The binder covers a surface of a Nostoc type IV restriction endonuclease Mrr domain-containing protein where loops meet neighbouring helices, mixing nonpolar side chains with charged ones.

Target sequence: MNNIEYASQVLLELRSITQLAKLPVVIATLRRISPYVFEELVLTCCFEQGWQIQRNFRYTGDGGIDGRVLILGKLYVIQVKRYADYISPEHIKDFLSCIESERASGGFFVHTGITGQLSKQLIRRSDKIILVSGQKLVNFVLGEQLKIIGITIPVKSVNIEQ

Starting 68-residue minibinder: MTQDELLQTGQDAQARFLKAEENDGVISDADLSRMNKLLEKLFDIALSEDWQGNLARAKEIIAEIRAI

This is the structural model for those sequences.
């Protein structure tokens, strides 16, 4: 089973959960799957948002970019980090450099850990990073529309990419 | 205490953790990391088939989280 197929299977399993404690189960699952499956899982969720996705040529050695999306003609880069603890401000600075070098409108920083106060300050100051973690990540994985300031998301069943 | 009541208690603690994580300066990064580790242990117990046999440990973990 390739990573795209396995990511889709993981999504189906997570979305079938009927337990009250969905958030911990989703996060634990995302922390246990391979980083490549997690990357494909995030891209699948981006496709479900109605965004045009662009996969990397290969999974390794791409300078911290795990994928790209076009949203209403604007380029956004994606970085996915599978952590059990907090991220470092250095990772945020590196991601900001990637956004600039790609000439992107912004970037999605997706992670299973704790953002941390210094990293939050860098993200807010930049106004370029869309943070997807915690409850937002769980809702995104479970198929909810991502609510982001400055991005208009197409209404259901409307997809010009058919 | 039922398993559903234990799970709900864990979810309430998880919600508090997420709120603290999103709000600067409310809880230190070190305490957030400790809460996260305690929550993982709590849900390992609460979601297990043998949850009732580990209920005393789960209650200790809940008390530790509440003390933060």
């Amino acid at each position: 089973m390739n990573n795209i197929e396995y990511a889709s299977q993981v999504l189906l399993e997570l979305r079938s959960i009927t337990q009250l404690a969905k958030l911990p189960v989703v996060i634990a699952t995302l922390r246990r799957i391979s980083p490549y499956v997690f990357e494909e899982l995030v891209l699948t969720c981006c496709f479900e948002q109605g965004w045009q996705i662009q996969r990397n040529f290969r999974y390794t050695g791409d300078g911290g970019i795990d994928g790209r999306v076009l949203i209403l003609g604007k380029l956004y880069v994606i970085q996915v980090k599978r952590y059990a603890d907090y991220i470092s401000p250095e990772h945020i600075k590196d991601f900001l450099s990637c956004i600039e070098s790609e000439r992107a409108s912004g970037g999605f920083f997706v992670h299973t850990g704790i953002t941390g106060q210094l990293s939050k300050q860098l993200i807010r100051r930049s106004d370029k990073i869309i943070l997807v973690s915690g409850q937002k990540l769980v809702n995104f994985v479970l198929g909810e529309q991502l609510k982001i300031i400055g991005i208009t998301i197409p209404v259901k069943s409307v997809n010009i990419e058919q | 205490m039922t398993q559903d009541e234990l799970l709900q208690t864990g979810q309430d603690a998880q919600a508090r953790f997420l709120k603290a994580e999103e709000n600067d300066g409310v809880i230190s990064d070190a305490d957030l990391s400790r809460m996260n580790k305690l929550l993982e242990k709590l849900f390992d117990i609460a979601l297990s088939e043998d949850w009732q046999g580990n209920l005393a440990r789960a209650k200790e973990i809940i008390a530790e989280i509440r003390a933060i």

All structures and binding outcomes here are computational estimates, and none has been measured. Each design is made from, and compared with, the best one so far, called the reference. The first reference is the starting binder, whose position on the target cannot be modelled reliably.

## Design 1: L7R and E40K

With L7R in helix 1 and E40K in helix 2, predicted binding is reduced. Both changes make the binder more positive, but neither version has a dependable placement, so contacts cannot explain the loss.

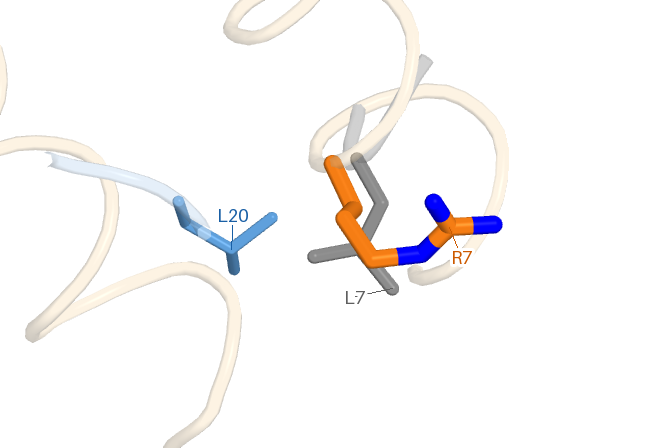
L7R near target Leu20, with the old binder laid onto the new pose; the old side chain is gray, the new one orange and target residues blue. Here and below, any dashes link polar atoms that lie close in one sampled model; the discussion ignores those that don't recur across predictions.

## Design 2: L7F and F17Y

L7F and F17Y, both in helix 1, are expected to give a weaker binder. One introduces an aromatic ring and the other adds a hydroxyl to an existing ring. What either group touches is uncertain.

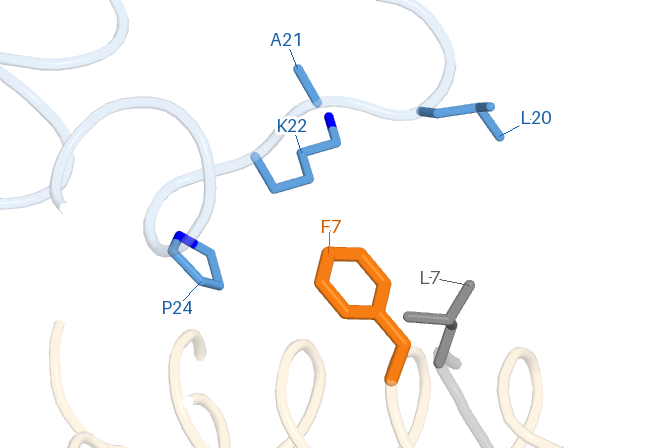
L7F beside target Leu20, Ala21, Lys22 and Pro24.

## Design 3: Q14R, L18V, E21L and F43M

Combining Q14R, L18V and E21L in helix 1 with F43M in helix 2 reduces predicted binding. Helix 1 gains a positive charge and loses a negative one, but the placement stays unresolved and no single change can be blamed.

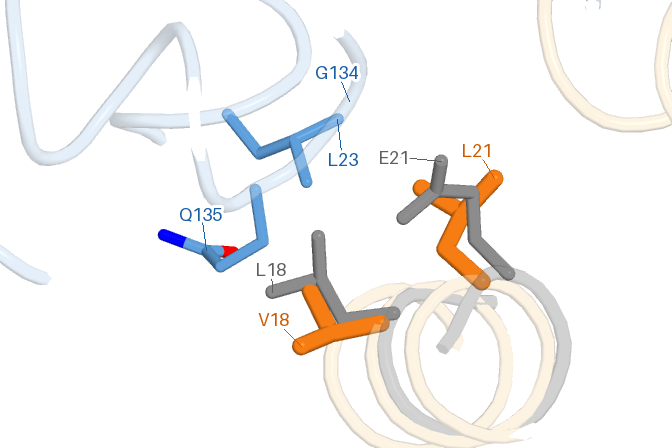
E21L and L18V near target Leu23, Gly134 and Gln135, with the old binder laid onto the new pose.

## Design 4: Q11L and E40D

Predicted binding falls with Q11L in helix 1 and E40D in helix 2. Leucine removes a hydrogen-bonding amide, while aspartate holds the same charge on a shorter side chain. The model is too uncertain to show which matters.

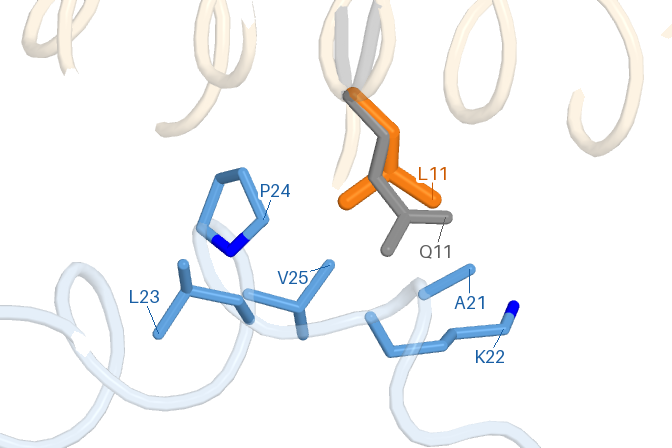
Q11L beside target Ala21 through Val25, with the old binder laid onto the new pose.

## Design 5: K37R and E40D

K37R and E40D in helix 2 leave predicted binding essentially unchanged. Both preserve charge while altering reach, and the binder still lacks a well-defined position. The starting binder remains the reference.

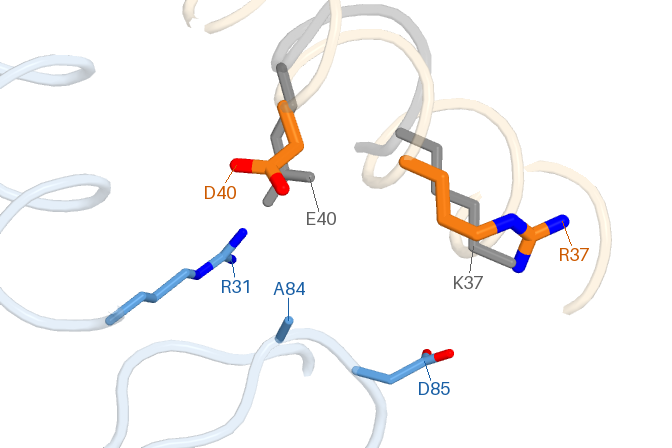
E40D and K37R with target Arg31, Ala84 and Asp85.

## Design 6: D4M, Q11F, E21W and I27D

This design carries D4M, Q11F and E21W in helix 1 and I27D in the following loop, and is expected to be a weaker binder. The helix trades polar groups for hydrophobic bulk, and the loop gains a charge. No trustworthy contacts account for the result.

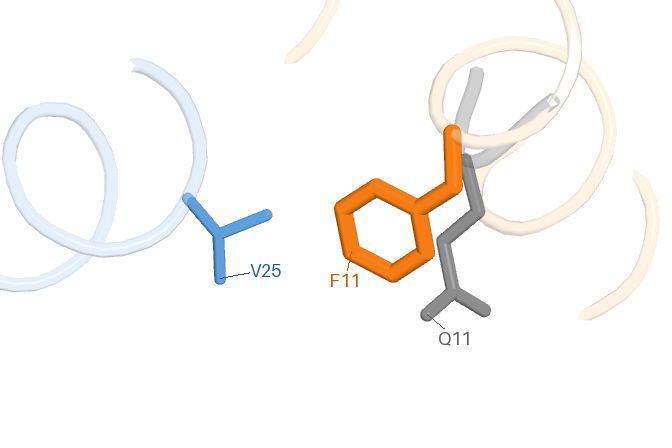
Q11F near target Val25, with the old binder laid onto the new pose.

## Design 7: L32F

On its own, L32F in helix 2 reduces predicted binding. A rigid ring may fit less well than leucine here, though the uncertain model cannot show whether the problem lies at the interface or within the binder.

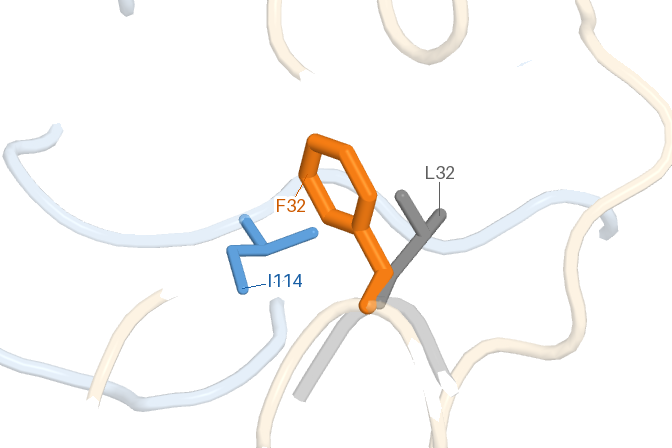
L32F beside target Ile114.

## Design 8: D24L and E40L

A weaker binder is expected from D24L in the loop and E40L in helix 2. Both replace acids with side chains unable to form salt bridges, but no reliable placement confirms such a loss. The reference is still the starting binder.

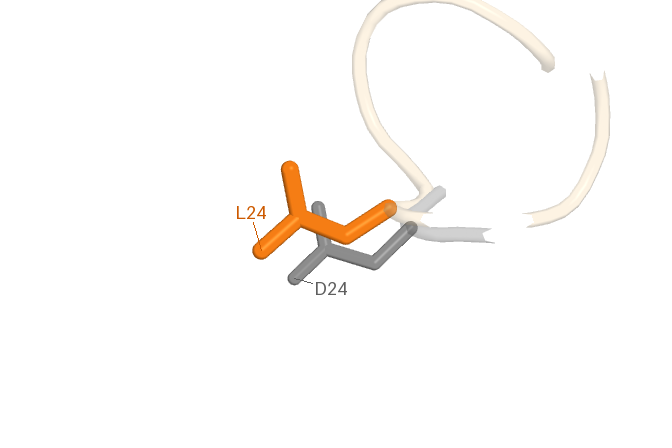
D24L, with the old binder laid onto the new pose and no target residue close enough to draw.

## Design 9: Q14M and E21D

With Q14M and E21D in helix 1, predicted binding is greatly improved, and the binder now takes a well-defined position. Its Met14 rests against target Leu23 and Pro24, a nonpolar patch suited to a flexible, hydrophobic side chain.

Binder Asp21 sits against target Ile114 and Thr115, hydrogen-bonds to the backbone of Thr115 and Gly116, and bonds through its own backbone to target Lys120. A short carboxylate is well suited to accepting hydrogen bonds from a loop's backbone amides. Either change could drive the gain, and both enter the new reference.

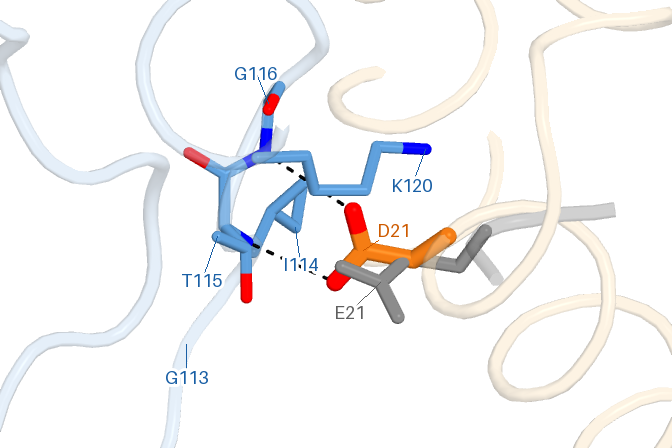
E21D with target Gly113, Ile114, Thr115, Gly116 and Lys120.

## Design 10: D4E, L7V, E22R and L32I

D4E, L7V and E22R in helix 1, together with L32I in helix 2, sharply reduce predicted binding. In the reference, binder Asp4, Leu7 and Leu32 touch target Leu20, Ala21 and Ile114 respectively, and the backbone of binder Glu22 bonds to target Arg124. The new design can no longer be placed reliably, although all its changes except the charge reversal look conservative.

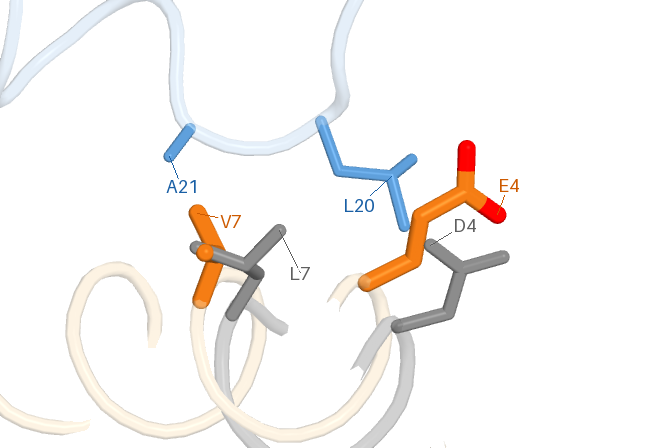
L7V and D4E near target Leu20 and Ala21, with the variant laid onto the reference pose.

## Design 11: L32V and E40Q

The helix 2 pair L32V and E40Q is expected to make a much weaker binder. Valine keeps the contact with target Ile114, while glutamine turns a salt bridge with target Arg31 into a hydrogen bond. Binder Met35 and Asn36 gain contacts, but Asp21 loses its packing against target Thr115 and its bond to Gly116. The missing charge, the loosened hold on this loop, or both may be responsible.

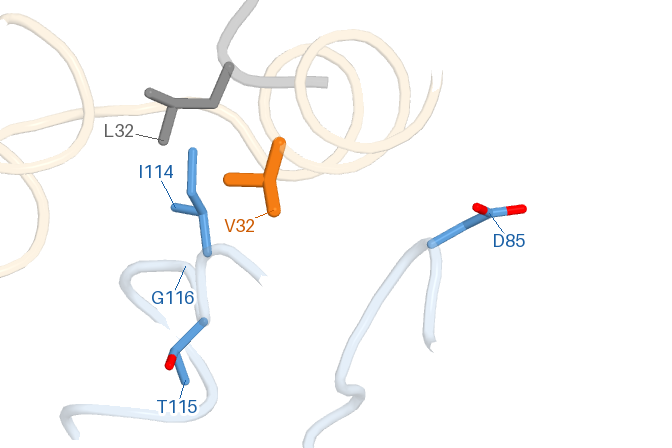
L32V with target Asp85, Ile114, Thr115 and Gly116.

## Design 12: F43V

F43V in helix 2 improves predicted binding. Valine lies against target Pro24 as phenylalanine does, suggesting that this spot needs no large ring and accommodates a compact side chain more easily. The gain comes even though binder Gln11 loses a hydrogen bond to the backbone of target Lys22. F43V is carried forward.

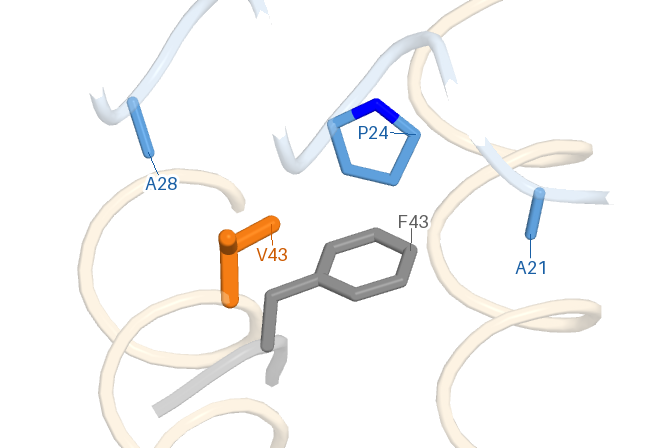
F43V beside target Ala21, Pro24 and Ala28.

## Design 13: Q8F

Predicted binding is reduced by Q8F in helix 1. Binder Gln8 has no consistent partner, whereas phenylalanine reaches target Leu20. Binder Gln11 also regains its bond to target Lys22, but binder Leu47 leaves target Val25. The added hydrophobic contact may come at the cost of fit elsewhere.

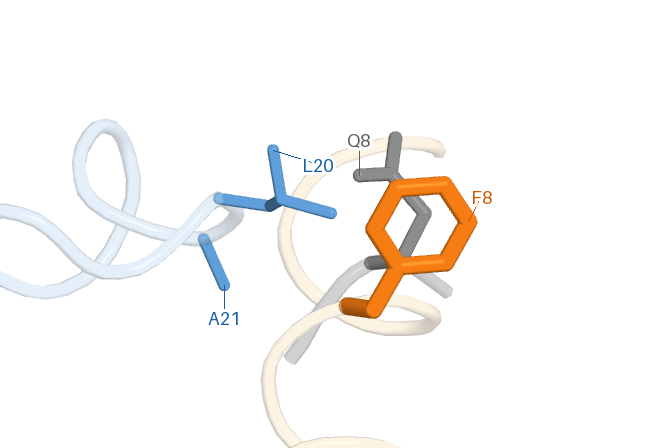
Q8F near target Leu20 and Ala21.

## Design 14: D29I and N36M

With D29I and N36M in helix 2, the design is expected to be a far weaker binder. In the reference, binder Asp29 nestles against target Tyr86, Gly116 and Gln117, with hydrogen bonds to Tyr86 and the Gln117 backbone. Isoleucine keeps none of this.

Binder Asn36 hydrogen-bonds to target Arg31 and touches Ile114, while methionine merely leans on Arg31. The lost polar contacts probably matter, though the two changes are not tested separately.

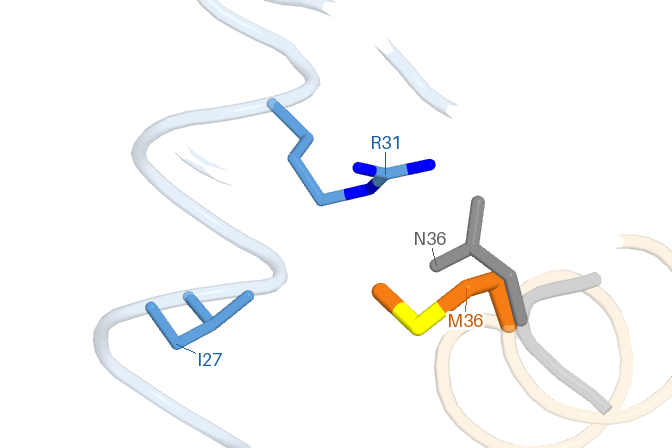
N36M near target Ile27 and Arg31, with the old binder laid onto the new pose.

## Design 15: L7Q, G10A, Q11N and D29E

L7Q, G10A and Q11N in helix 1, plus D29E in helix 2, give improved predicted binding. Where binder Leu7 only grazes the target, Gln7 lies against target Leu20 and Ala21 and hydrogen-bonds to their backbone. Binder Asn11 keeps the bond to the backbone of target Leu23 and adds one to that of Lys22. Amides suit such a loop because they can both donate and accept hydrogen bonds.

Binder Ala10, like glycine, just brushes target Pro24, and binder Glu29 preserves the bonds to target Tyr86 and Gln117. Elsewhere, binder Asp4 gains contact with target Leu20, while binder Leu18 and Leu32 lose target Leu23 and Ile114 respectively. The new backbone bonds are a plausible but unisolated cause, and all four changes join the reference.

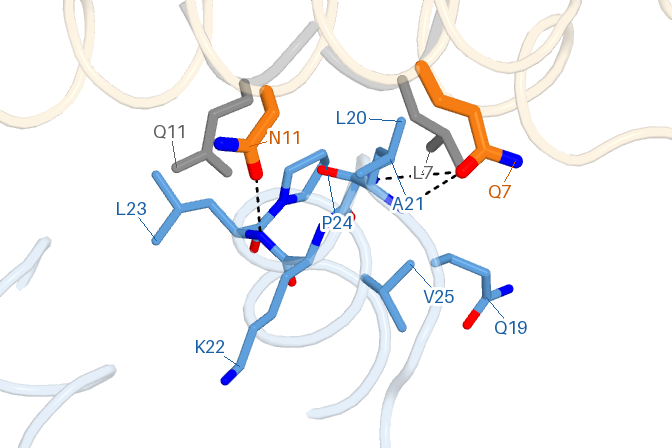
Q11N and L7Q along target Gln19 through Val25.

## Design 16: Q7M

After Q7M in helix 1, predicted binding is about the same. Methionine gives up the bonds to target Leu20 and Ala21 and settles against Pro24, while binder Asp4, Asn11 and Met14 each lose some packing. The new nonpolar contact may compensate, so hydrogen bonds from position 7 appear dispensable. The reference keeps Gln7.

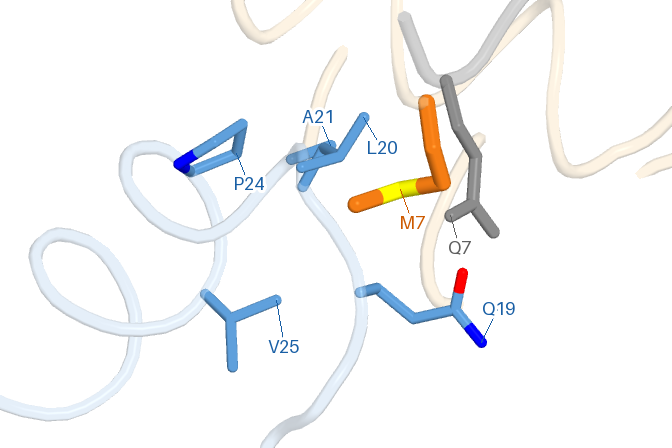
Q7M with target Gln19, Leu20, Ala21, Pro24 and Val25.

## Design 17: V43T and L47V

V43T and L47V in helix 2 are expected to yield a stronger binder. Threonine, similar to valine in shape, stays against target Pro24. Binder Val47 only skims target Gln19, Ala21 and Val25, where leucine rests on Val25. Meanwhile binder Glu40 gains a salt bridge with target Arg32, perhaps because less bulk lets the helix settle differently. Both changes are kept.

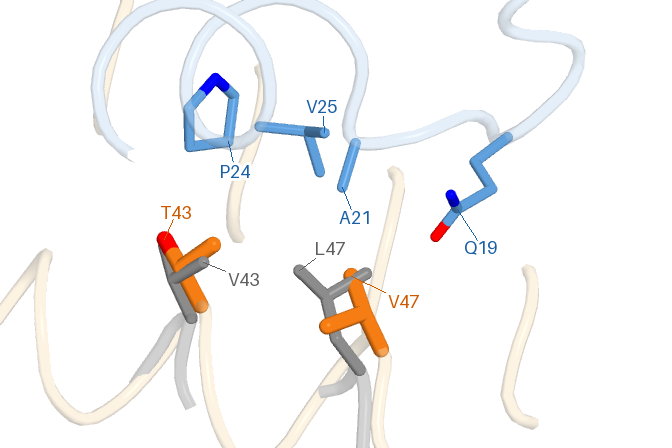
L47V and V43T near target Gln19, Ala21, Pro24 and Val25.

## Design 18: A10M and G25Q

Predicted binding drops steeply with A10M in helix 1 and G25Q in the loop. Binder Met10 presses against target Ala21 and Pro24, where alanine only brushes Pro24, and binder Gln25 loses glycine's slight contact with target Gln117.

New contacts appear, including a salt bridge from binder Asp21 to target Lys120. However, binder Gln7 loses its bond to target Ala21, and binder Phe17 and Asp21 lose packing against target Ile114 and Thr115 respectively. Methionine may act as a wedge, or the loop may need glycine's flexibility.

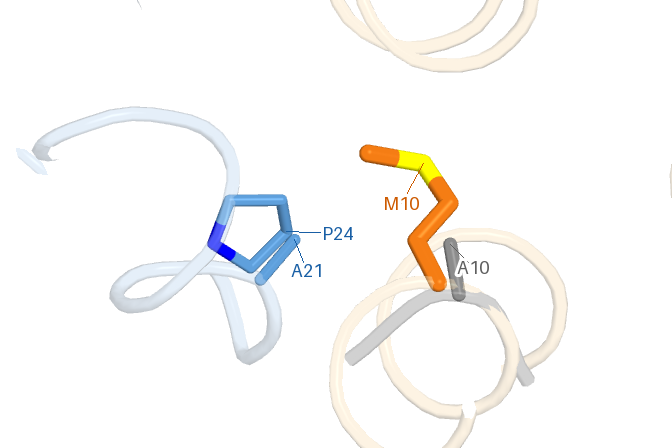
A10M beside target Ala21 and Pro24.

## What the target wants from a binder

Design 17 is the best overall, with a confidently modelled interface and far stronger predicted binding than the start. It carries L7Q, G10A, Q11N, Q14M, E21D, D29E, F43T and L47V.

Final sequence: MTQDELQQTANDAMARFLKADENDGVISEADLSRMNKLLEKLTDIAVSEDWQGNLARAKEIIAEIRAI

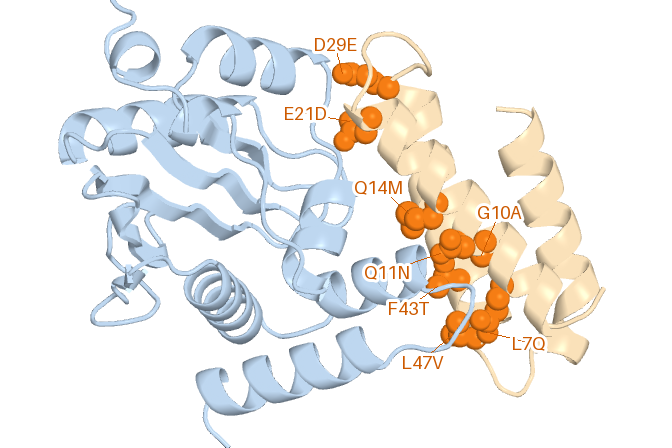
The whole final complex, with the target pale blue, the binder pale orange and side chains that differ from the start as orange spheres.

The predictions favor polar side chains that bond to the target's backbone, supported by nonpolar packing. In binder helix 1, Asn11 and Met14 hold the target stretch from Leu20 to Pro24, with glutamine or methionine serving about equally at position 7. Binder Asp21 engages the backbone of target Thr115 and Gly116, while binder Phe17 covers target Ile114.

In the binder's loop and helix 2, they favor acids and hydrogen-bonding groups. Binder Asp24 pairs with target Lys120 and Arg124, and binder Glu40 and Asp44 with target Arg32. An acidic residue at binder position 29 meets target Tyr86 and Gln117, and binder Asn36 bonds to target Arg31 and the Ala84 backbone. Compact side chains are preferred at binder positions 43 and 47, facing target Pro24 and Val25.

The predictions disfavor phenylalanine at binder positions 8, 32 and 43, each tested alone. With less certainty, because the changes come in groups, they also disfavor removing the negative charge at 40, making 29 and 36 hydrophobic, and adding bulk at 10 and 25. A new contact seems worth little if it displaces those that already hold the binder in place.